User: I have a minibinder of 63 residues and a bacterial target, an mRNA interferase, which is an enzyme that cuts messenger RNA.
Target sequence: MMRRGDIHAVDLDPGRGSEANKRRPAIIVSNDAANATAARLGRGVLTVVPVTSNIDRVYPFQVLLPAAVTGLARDSKAQAEQVRSIAVERVGERLGVVPNAIMLEVADALRLHLGL
Starting design: DYERRYRELEEVYRRNKRLRPYGRLLEKFFEKVRSGRATEEDREILRNLFEVVEKAVEEEERR

Modelled complex:
């Protein structure tokens, strides 16, 4: 089940034939009513924040995601500046979950980046 | 004694940019506890973060 705060493998390519497919962890940040509707219909969009294990630098609009508290294989970061819409069909298996207290940090990072 | 553990870690992560993201996250949760604003979930995460940061420091010292 796709819920806000879950980390899923997501195909971030647009699905055009010549582009290499890249699957990356991403946090679902759209609300659960919208998530449930997209899942039930098998179509529509979700909003996600991509995750990377490249943590050499973590900017204020990014959030560290320690493996020990998320279930990810490696310490990673949420890249709120890379927030994007994706088709529900691109969402794969669940890789972990962001605890609610850390989701507040992700929300702050989004607010900072988006000027809200 | 979280105050002592925090100060010891702060001395390390302030001077090492690779450790700074760990310290920043730890600091946010530590301040919630110190200010009386922490939920039970915040306290659980803080406990885990001390271990996370201490492990990161150990790994950095072996480099």
């Amino acid at each position: 089940m796709m819920r806000r705060g879950d980390i899923h493998a997501v195909d971030l390519d647009p699905g055009r034939g010549s582009e290499a497919n890249k699957r990356r962890p991403a946090i679902i940040v759209s609300n659960d009513a919208a998530n449930a509707t997209a899942a039930r219909l098998g179509r529509g969009v979700l909003t996600v924040v991509p995750v990377t294990s490249n943590i050499d630098r973590v900017y204020p609009f990014q959030v560290l995601l320690p493996a020990a508290v998320t279930g990810l294989a490696r310490d990673s970061k949420a890249q709120a500046e890379q927030v994007r819409s994706i088709a529900v069909e691109r969402v794969g298996e669940r890789l972990g979950v962001v605890p609610n207290a850390i989701m507040l940090e992700v929300a702050d990072a989004l607010r900072l980046h988006l000027g809200l | 004694d979280y105050e002592r553990r925090y100060r010891e870690l702060e001395e390390v992560y302030r001077r090492n940019k690779r450790l700074r993201p760990y310290g920043r996250l730890l600091e946010k949760f530590f301040e919630k506890v110190r200010s009386g604003r922490a939920t039970e979930e915040d306290r659980e995460i803080l406990r885990n973060l001390f271990e996370v940061v201490e492990k990161a420091v150990e790994e950095e010292e072996r480099r």
How does this design sit on the target?

Model: It is a bundle of three helices, and helices 2 and 3 make the contacts. From helix 2, Tyr22 lies against the target's Ile55, Leu64 and Asp75 and H-bonds to Asp75. Pro21 covers Val58, and Leu25 covers Leu64 and Pro66. The side chain of Arg24 H-bonds to the backbone of Val58, Lys28 forms a salt bridge with Glu105, and Phe29 rests on Ala101 and Ile102. From helix 3, Glu41 H-bonds to the backbone of Asn100 and Ala101, while Ile45, Asn48 and Val52 meet Pro99, Val69 and Pro66. Nothing here is measured: the structures are predicted, and each effect is read by comparing the interface scores the prediction model gives.

User: Take the mutant with R24N, F29Y and E41M. What do those residues do, and what happens?

Model: All three are contact residues: Arg24 holds the backbone of Val58, Phe29 covers Ala101 and Ile102, and Glu41 holds the backbone of Asn100 and Ala101. Together the changes are computed to be strongly unfavorable, so the parent stays. The model no longer settles on a placement for the mutant, so there are no new contacts to read. A likely reason is polarity: Met41 cannot H-bond through its side chain as Glu41 does, and Tyr29 brings a hydroxyl to an apolar spot. The shares of the three can't be separated.

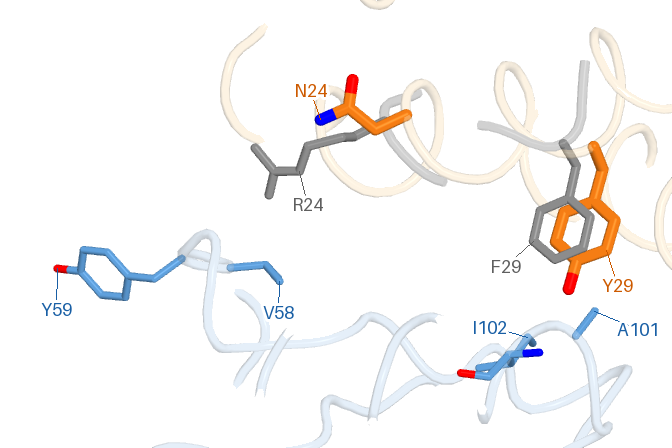
Close-up of F29Y and R24N, with the old side chains in gray, the new ones in orange, and the target's Val58, Tyr59, Ala101 and Ile102 in blue. In every panel, a dashed line is a polar contact in that particular model; the description keeps to bonds found in a majority of the models.

User: Next, Y22H, N48K and L49I on the same parent?

Model: Tyr22 has its three neighbors and the H-bond to Asp75. Asn48, on helix 3, sits against Val69, and nearby Leu49 only grazes Pro66. This mutant, too, is computed to be strongly unfavorable, and the parent is kept. His22 retains Leu64 but loses Ile55, Asp75 and the H-bond. Lys48 still lies against Val69, and Ile49 has no lasting contact. The smaller ring of histidine probably covers less of this pocket, though the other two changes may contribute.

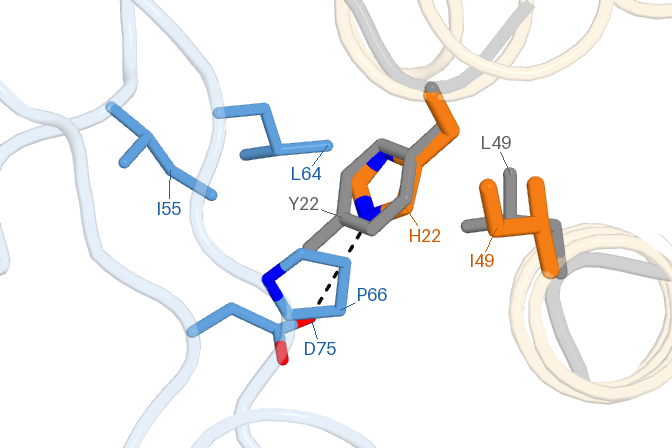
Close-up of Y22H and L49I, with the target's Ile55, Leu64, Pro66 and Asp75.

User: What about L9A alone? That one is on helix 1.

Model: Leu9 has no lasting contact with the target, so any effect has to be indirect. The change is computed to be favorable, and the L9A mutant becomes the new parent. Ala9 touches nothing on the target either. Elsewhere, Arg24 now H-bonds to the backbone of Tyr59 and Gln62 as well as Val58, while Glu41 gives up its H-bond to Asn100 and Val52 loses its hold on Pro66. The extra Arg24 H-bonds may help, but the contacts don't show how a smaller residue at 9 brings them about.

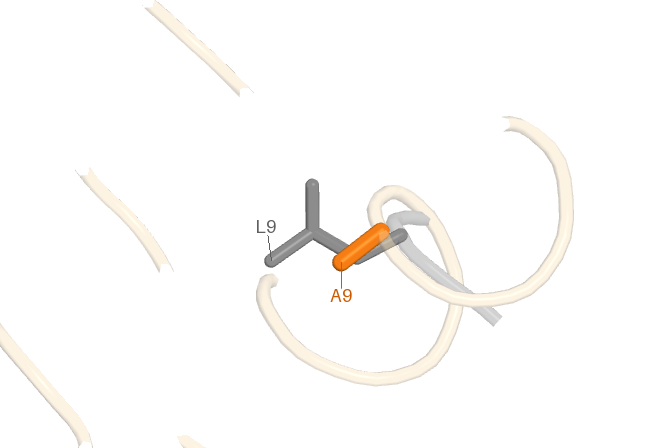
Close-up of L9A, where no target residue is close enough to be drawn.

User: On that new parent, K28V, E41D and L49I?

Model: Lys28 pairs with the target's Glu105. Glu41 now sits against Pro99 and H-bonds to the backbone of Ala101, and Leu49 brushes Leu64 and Pro66. The combination is computed to be unfavorable, by a plain margin rather than a large one, and the parent stands. Val28 still touches Glu105 but has no charge to pair with it. Arg24 swings over to make that salt bridge and loses all its backbone H-bonds. Asp41 loses touch with the target, perhaps because it is one carbon shorter than glutamate, while Ile49 gains a contact with Pro66.

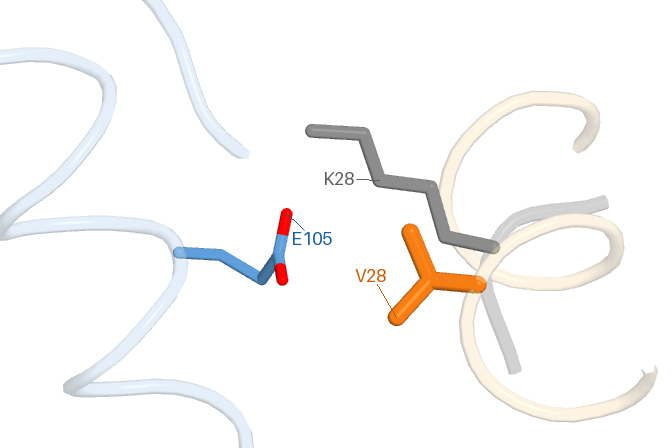
Close-up of K28V, with the target's Glu105.

User: And Y22D, K28I and E41Q?

Model: These are again the Tyr22 pocket, the Lys28 salt bridge with Glu105, and Glu41 beside Pro99 and Ala101. The model computes a strongly unfavorable effect, and the parent is unchanged. No placement of the mutant can be trusted, so its contacts are unknown. Charge offers a likely reason: Asp22 would put a negative group near the target's Asp75, and Ile28 cannot pair with Glu105. Which change matters most is not resolved.

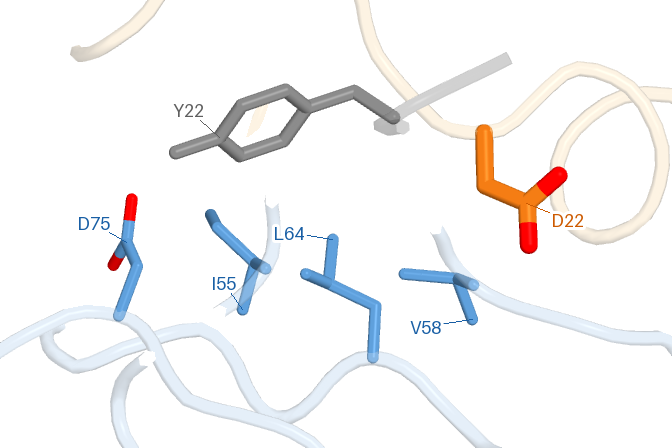
Close-up of Y22D, with the mutant laid onto the earlier design's pose, and the target's Ile55, Val58, Leu64 and Asp75.

User: Now P21N, R24W and F29W?

Model: Pro21 sits against Val58, Arg24 H-bonds to the backbone of Val58, Tyr59 and Gln62, and Phe29 covers Ala101 and Ile102. Replacing all three is computed to be strongly unfavorable; the parent remains. Again the model finds no dependable placement. Trp24 has neither the positive charge nor the several H-bonding groups of arginine, and it is bulky, so it probably cannot do the same job at the backbone.

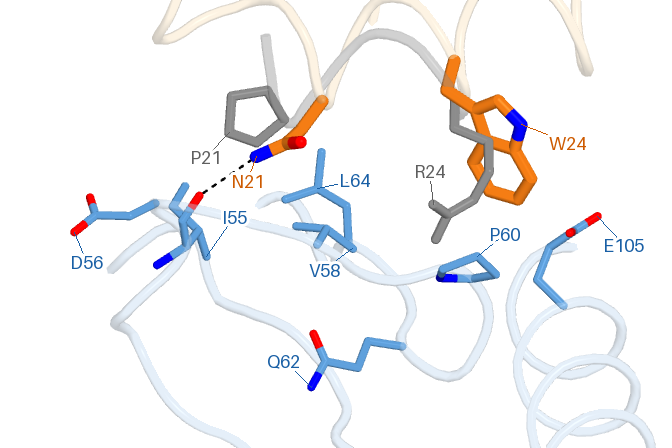
Close-up of P21N and R24W, with the target's Ile55, Asp56, Val58, Pro60, Gln62, Leu64 and Glu105.

User: Does R24I with F29W and D42V fare any differently?

Model: Arg24 and Phe29 have the roles just described, and Asp42, on helix 3, merely grazes Ala101. It does not: the mutant is computed to be strongly unfavorable, and the parent carries on. The predicted complex is too uncertain to give contacts. Ile24 has no polar group for the backbone of Val58, Tyr59 and Gln62, which is a plausible cause, and Trp29 may be too large for the place phenylalanine fills.

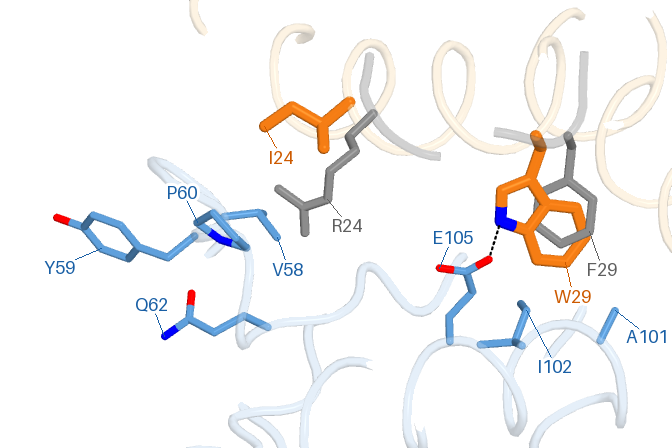
Close-up of F29W and R24I, with the target's Val58, Tyr59, Pro60, Gln62, Ala101, Ile102 and Glu105.

User: R24K at least keeps the charge. What if it comes with L26Y and N48E?

Model: Arg24 has its three backbone partners, Leu26 has no lasting contact with the target, and Asn48 rests on Val69. Even so, the set is computed to be strongly unfavorable, and the parent holds. The mutant's pose is not reliable enough to describe. Lysine keeps the positive charge but has fewer groups for H-bonding than arginine, so charge alone may not be enough at 24. The large Tyr26 and the charged Glu48 could also be to blame.

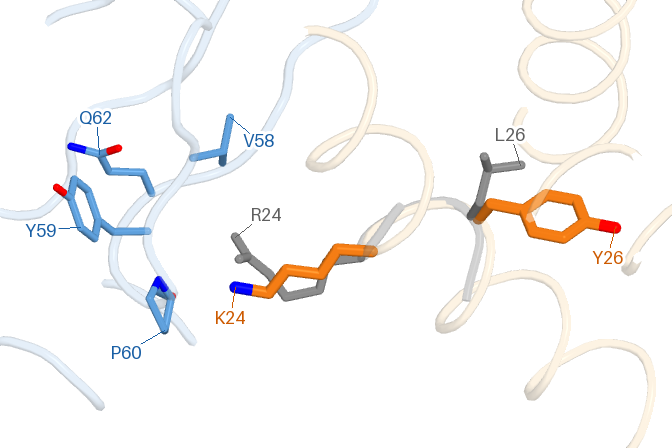
Close-up of R24K and L26Y, with the mutant laid onto the earlier design's pose, and the target's Val58, Tyr59, Pro60 and Gln62.

User: V12A, L25M and L26I?

Model: Only Leu25 touches the target, at Leu64 and Pro66; Val12 on helix 1 and Leu26 on helix 2 do not. This mutant is computed to be favorable and becomes the new parent, carrying these three changes along with L9A. Met25 keeps Leu64 and Pro66 and adds Ile102, a contact that Phe29 gives up. The long, flexible, apolar side chain of methionine suits such a greasy patch, but Ala12 and Ile26 may share the credit, and they still touch nothing on the target.

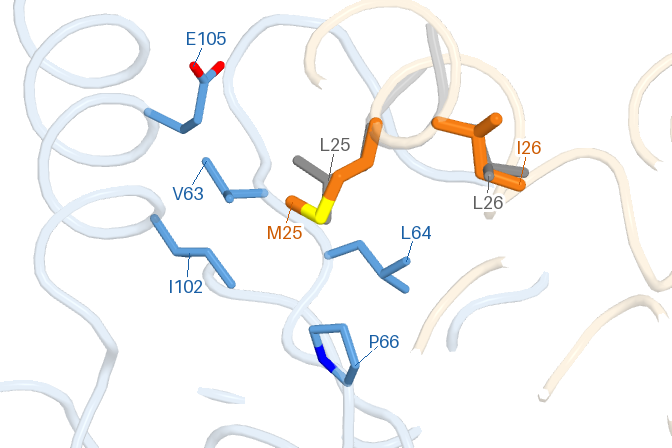
Close-up of L25M and L26I, with the target's Val63, Leu64, Pro66, Ile102 and Glu105.

User: On this parent, S35T?

Model: Ser35 lies in helix 2 without a lasting target contact. The change is computed to be neutral, so the parent is not replaced. Thr35 makes no contact either, and Arg24 loses its H-bond to the backbone of Gln62. Serine and threonine both carry a hydroxyl and differ by one methyl group, so a small effect away from the interface is unsurprising.

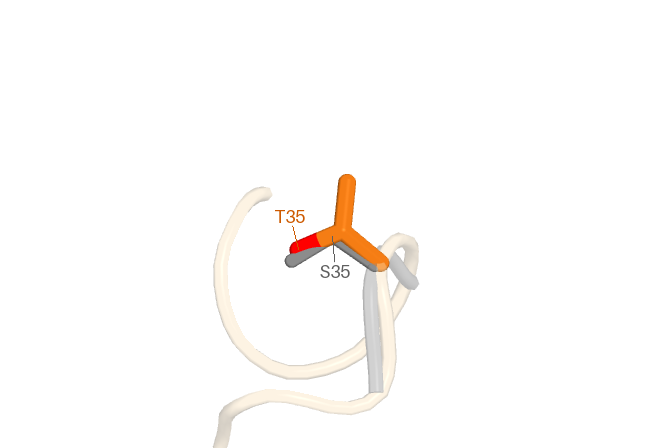
Close-up of S35T, where no target residue is close enough to be drawn.

User: K17P, E44R and V52K?

Model: Lys17 and Glu44 have no steady partner on the target, and Val52, on helix 3, just reaches Asp75. As a set they are computed to be neutral, and the parent stays. Lys52 forms a salt bridge with Asp75, as opposite charges should, and Arg44 grazes Val69. Yet the new salt bridge brings no overall gain, and this set can't say whether another change offsets it.

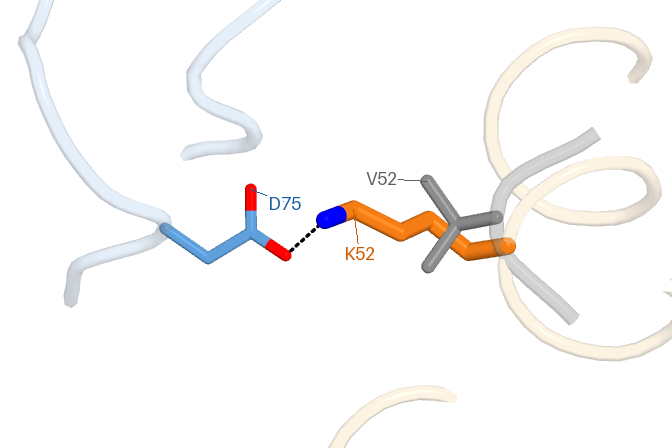
Close-up of V52K, with the target's Asp75.

User: K55R?

Model: Lys55 is on helix 3, away from the target. Swapping it is computed to be neutral, and the parent is retained. Arg55 finds no partner, and Arg24 again loses its H-bond to Gln62. One positive residue replaces another where neither touches the target, which probably explains the lack of effect.

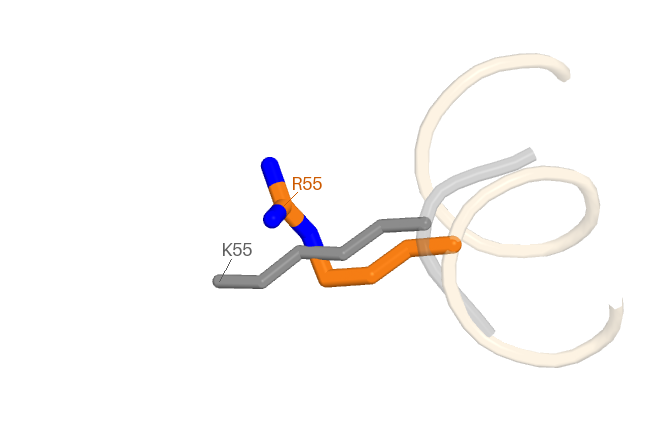
Close-up of K55R, where no target residue is close enough to be drawn.

User: And V52K by itself?

Model: Val52 has only its slight contact with Asp75. Alone, the change is computed to be neutral, so the parent does not move. Lys52 makes the same salt bridge with Asp75. That answers part of the earlier question: the salt bridge adds nothing clear even without companions, perhaps because a charge pair at an exposed edge gains little over water.

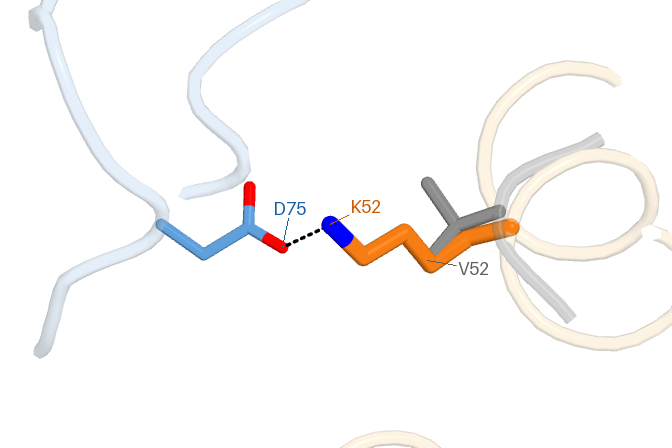
Close-up of V52K as a single change, with the target's Asp75.

User: P21M, R24M and K28H?

Model: In this parent, Pro21 lightly touches Ile55, Asp56, Val58 and Leu64, Arg24 holds the backbone of Val58, Tyr59 and Gln62, and Lys28 pairs with Glu105. The model computes a strongly unfavorable result, and the parent is kept. It gives no trustworthy pose to inspect. Met24 is long but uncharged and cannot replace arginine's H-bonds, which is a likely part of the loss. His28 is shorter than lysine and often uncharged, so it may also pair less well with Glu105.

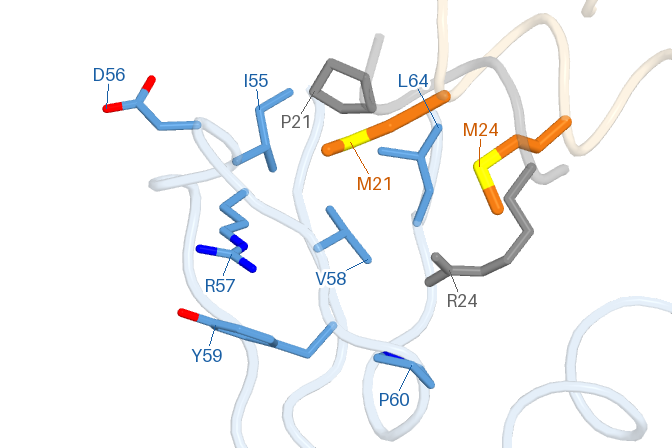
Close-up of P21M and R24M, with the target's Ile55, Asp56, Arg57, Val58, Tyr59, Pro60 and Leu64.

User: Y6F, K17P and V52K?

Model: Tyr6 on helix 1 and Lys17 have no lasting target contact, and Val52 has its faint one with Asp75. The trio is computed to be neutral, leaving the parent in place. Lys52 pairs with Asp75 once more, Phe6 and Pro17 touch nothing on the target, and Arg24 loses Gln62. Changes at 6 and 17 are probably tolerated because both lie off the interface.

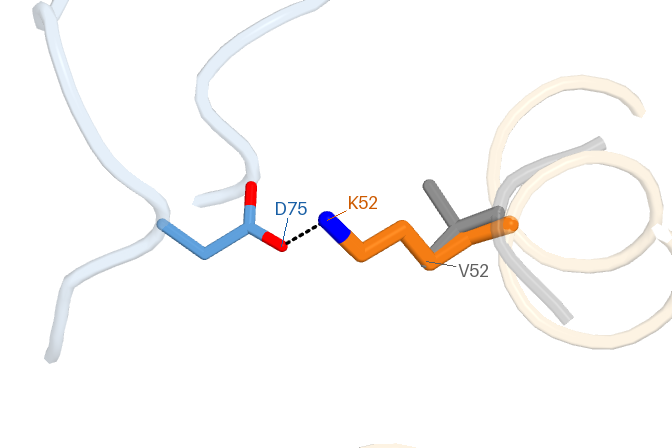
Close-up of V52K in the mutant that also has Y6F and K17P, with the target's Asp75.

User: Finally, M25F, E41Q and L49E?

Model: Met25 covers Leu64, Pro66 and Ile102. Glu41 sits against Pro99 and Ala101 and H-bonds to the backbone of Ala101, and Leu49 skims Leu64 and Pro66. Together these changes are computed to be strongly unfavorable, and the parent stands. The mutant's placement is unclear, so the cause is too. Glu49 would put a charge beside an apolar patch, and Phe25 is more rigid than methionine; either could hurt.

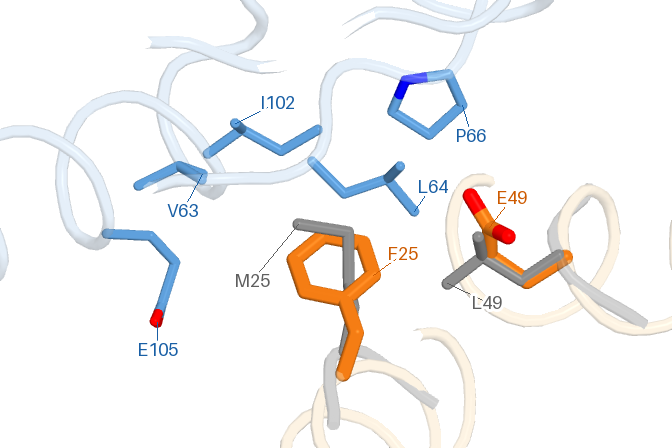
Close-up of M25F and L49E, with the mutant laid onto the earlier design's pose, and the target's Val63, Leu64, Pro66, Ile102 and Glu105.

User: So which design is best, and what does this target want from a binder?

Model: The best is the parent with L9A, V12A, L25M and L26I, computed to be strongly favorable relative to the starting design.
Final design: DYERRYREAEEAYRRNKRLRPYGRMIEKFFEKVRSGRATEEDREILRNLFEVVEKAVEEEERR

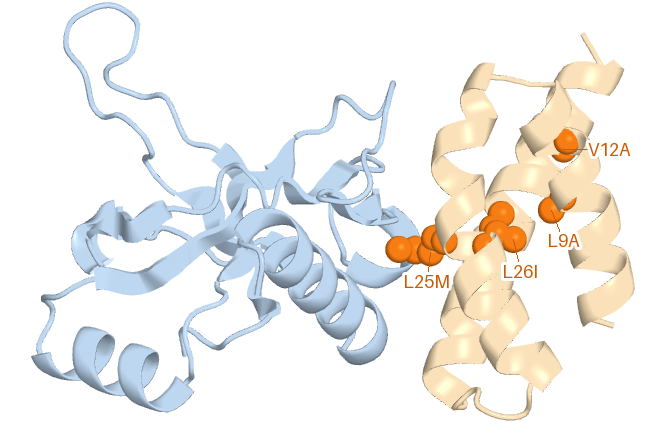
The whole final complex, with the target in pale blue, the binder in pale orange, and the side chains that differ from the start as orange spheres.

The predictions favor an arginine at 24, where its side chain can H-bond to the target backbone at Val58, Tyr59 and Gln62. Asn, Trp, Ile, Lys and Met all appear there in strongly unfavorable sets, though never alone. They also favor Tyr22, an aromatic residue that can H-bond to Asp75, over His or Asp. At 25, a flexible apolar side chain suits Leu64, Pro66 and Ile102: methionine comes with a gain, phenylalanine with a loss, both in company. Phe29 appears better left alone than made polar or larger.

For charge, Lys28 facing Glu105 looks worth keeping, since Val, Ile and His all come in unfavorable sets. So does Glu41 by Pro99 and Ala101, where Met, Asp and Gln do no better. An added salt bridge is no sure gain, as V52K shows on its own. Away from the interface, small changes such as S35T and K55R are neutral, yet L9A helps without touching the target, so the helices behind the interface deserve attention too. Above all, avoid changing several contact residues at once: the predicted pose is often lost, and with it the chance to learn which change matters. Whether any of these designs really binds is unknown.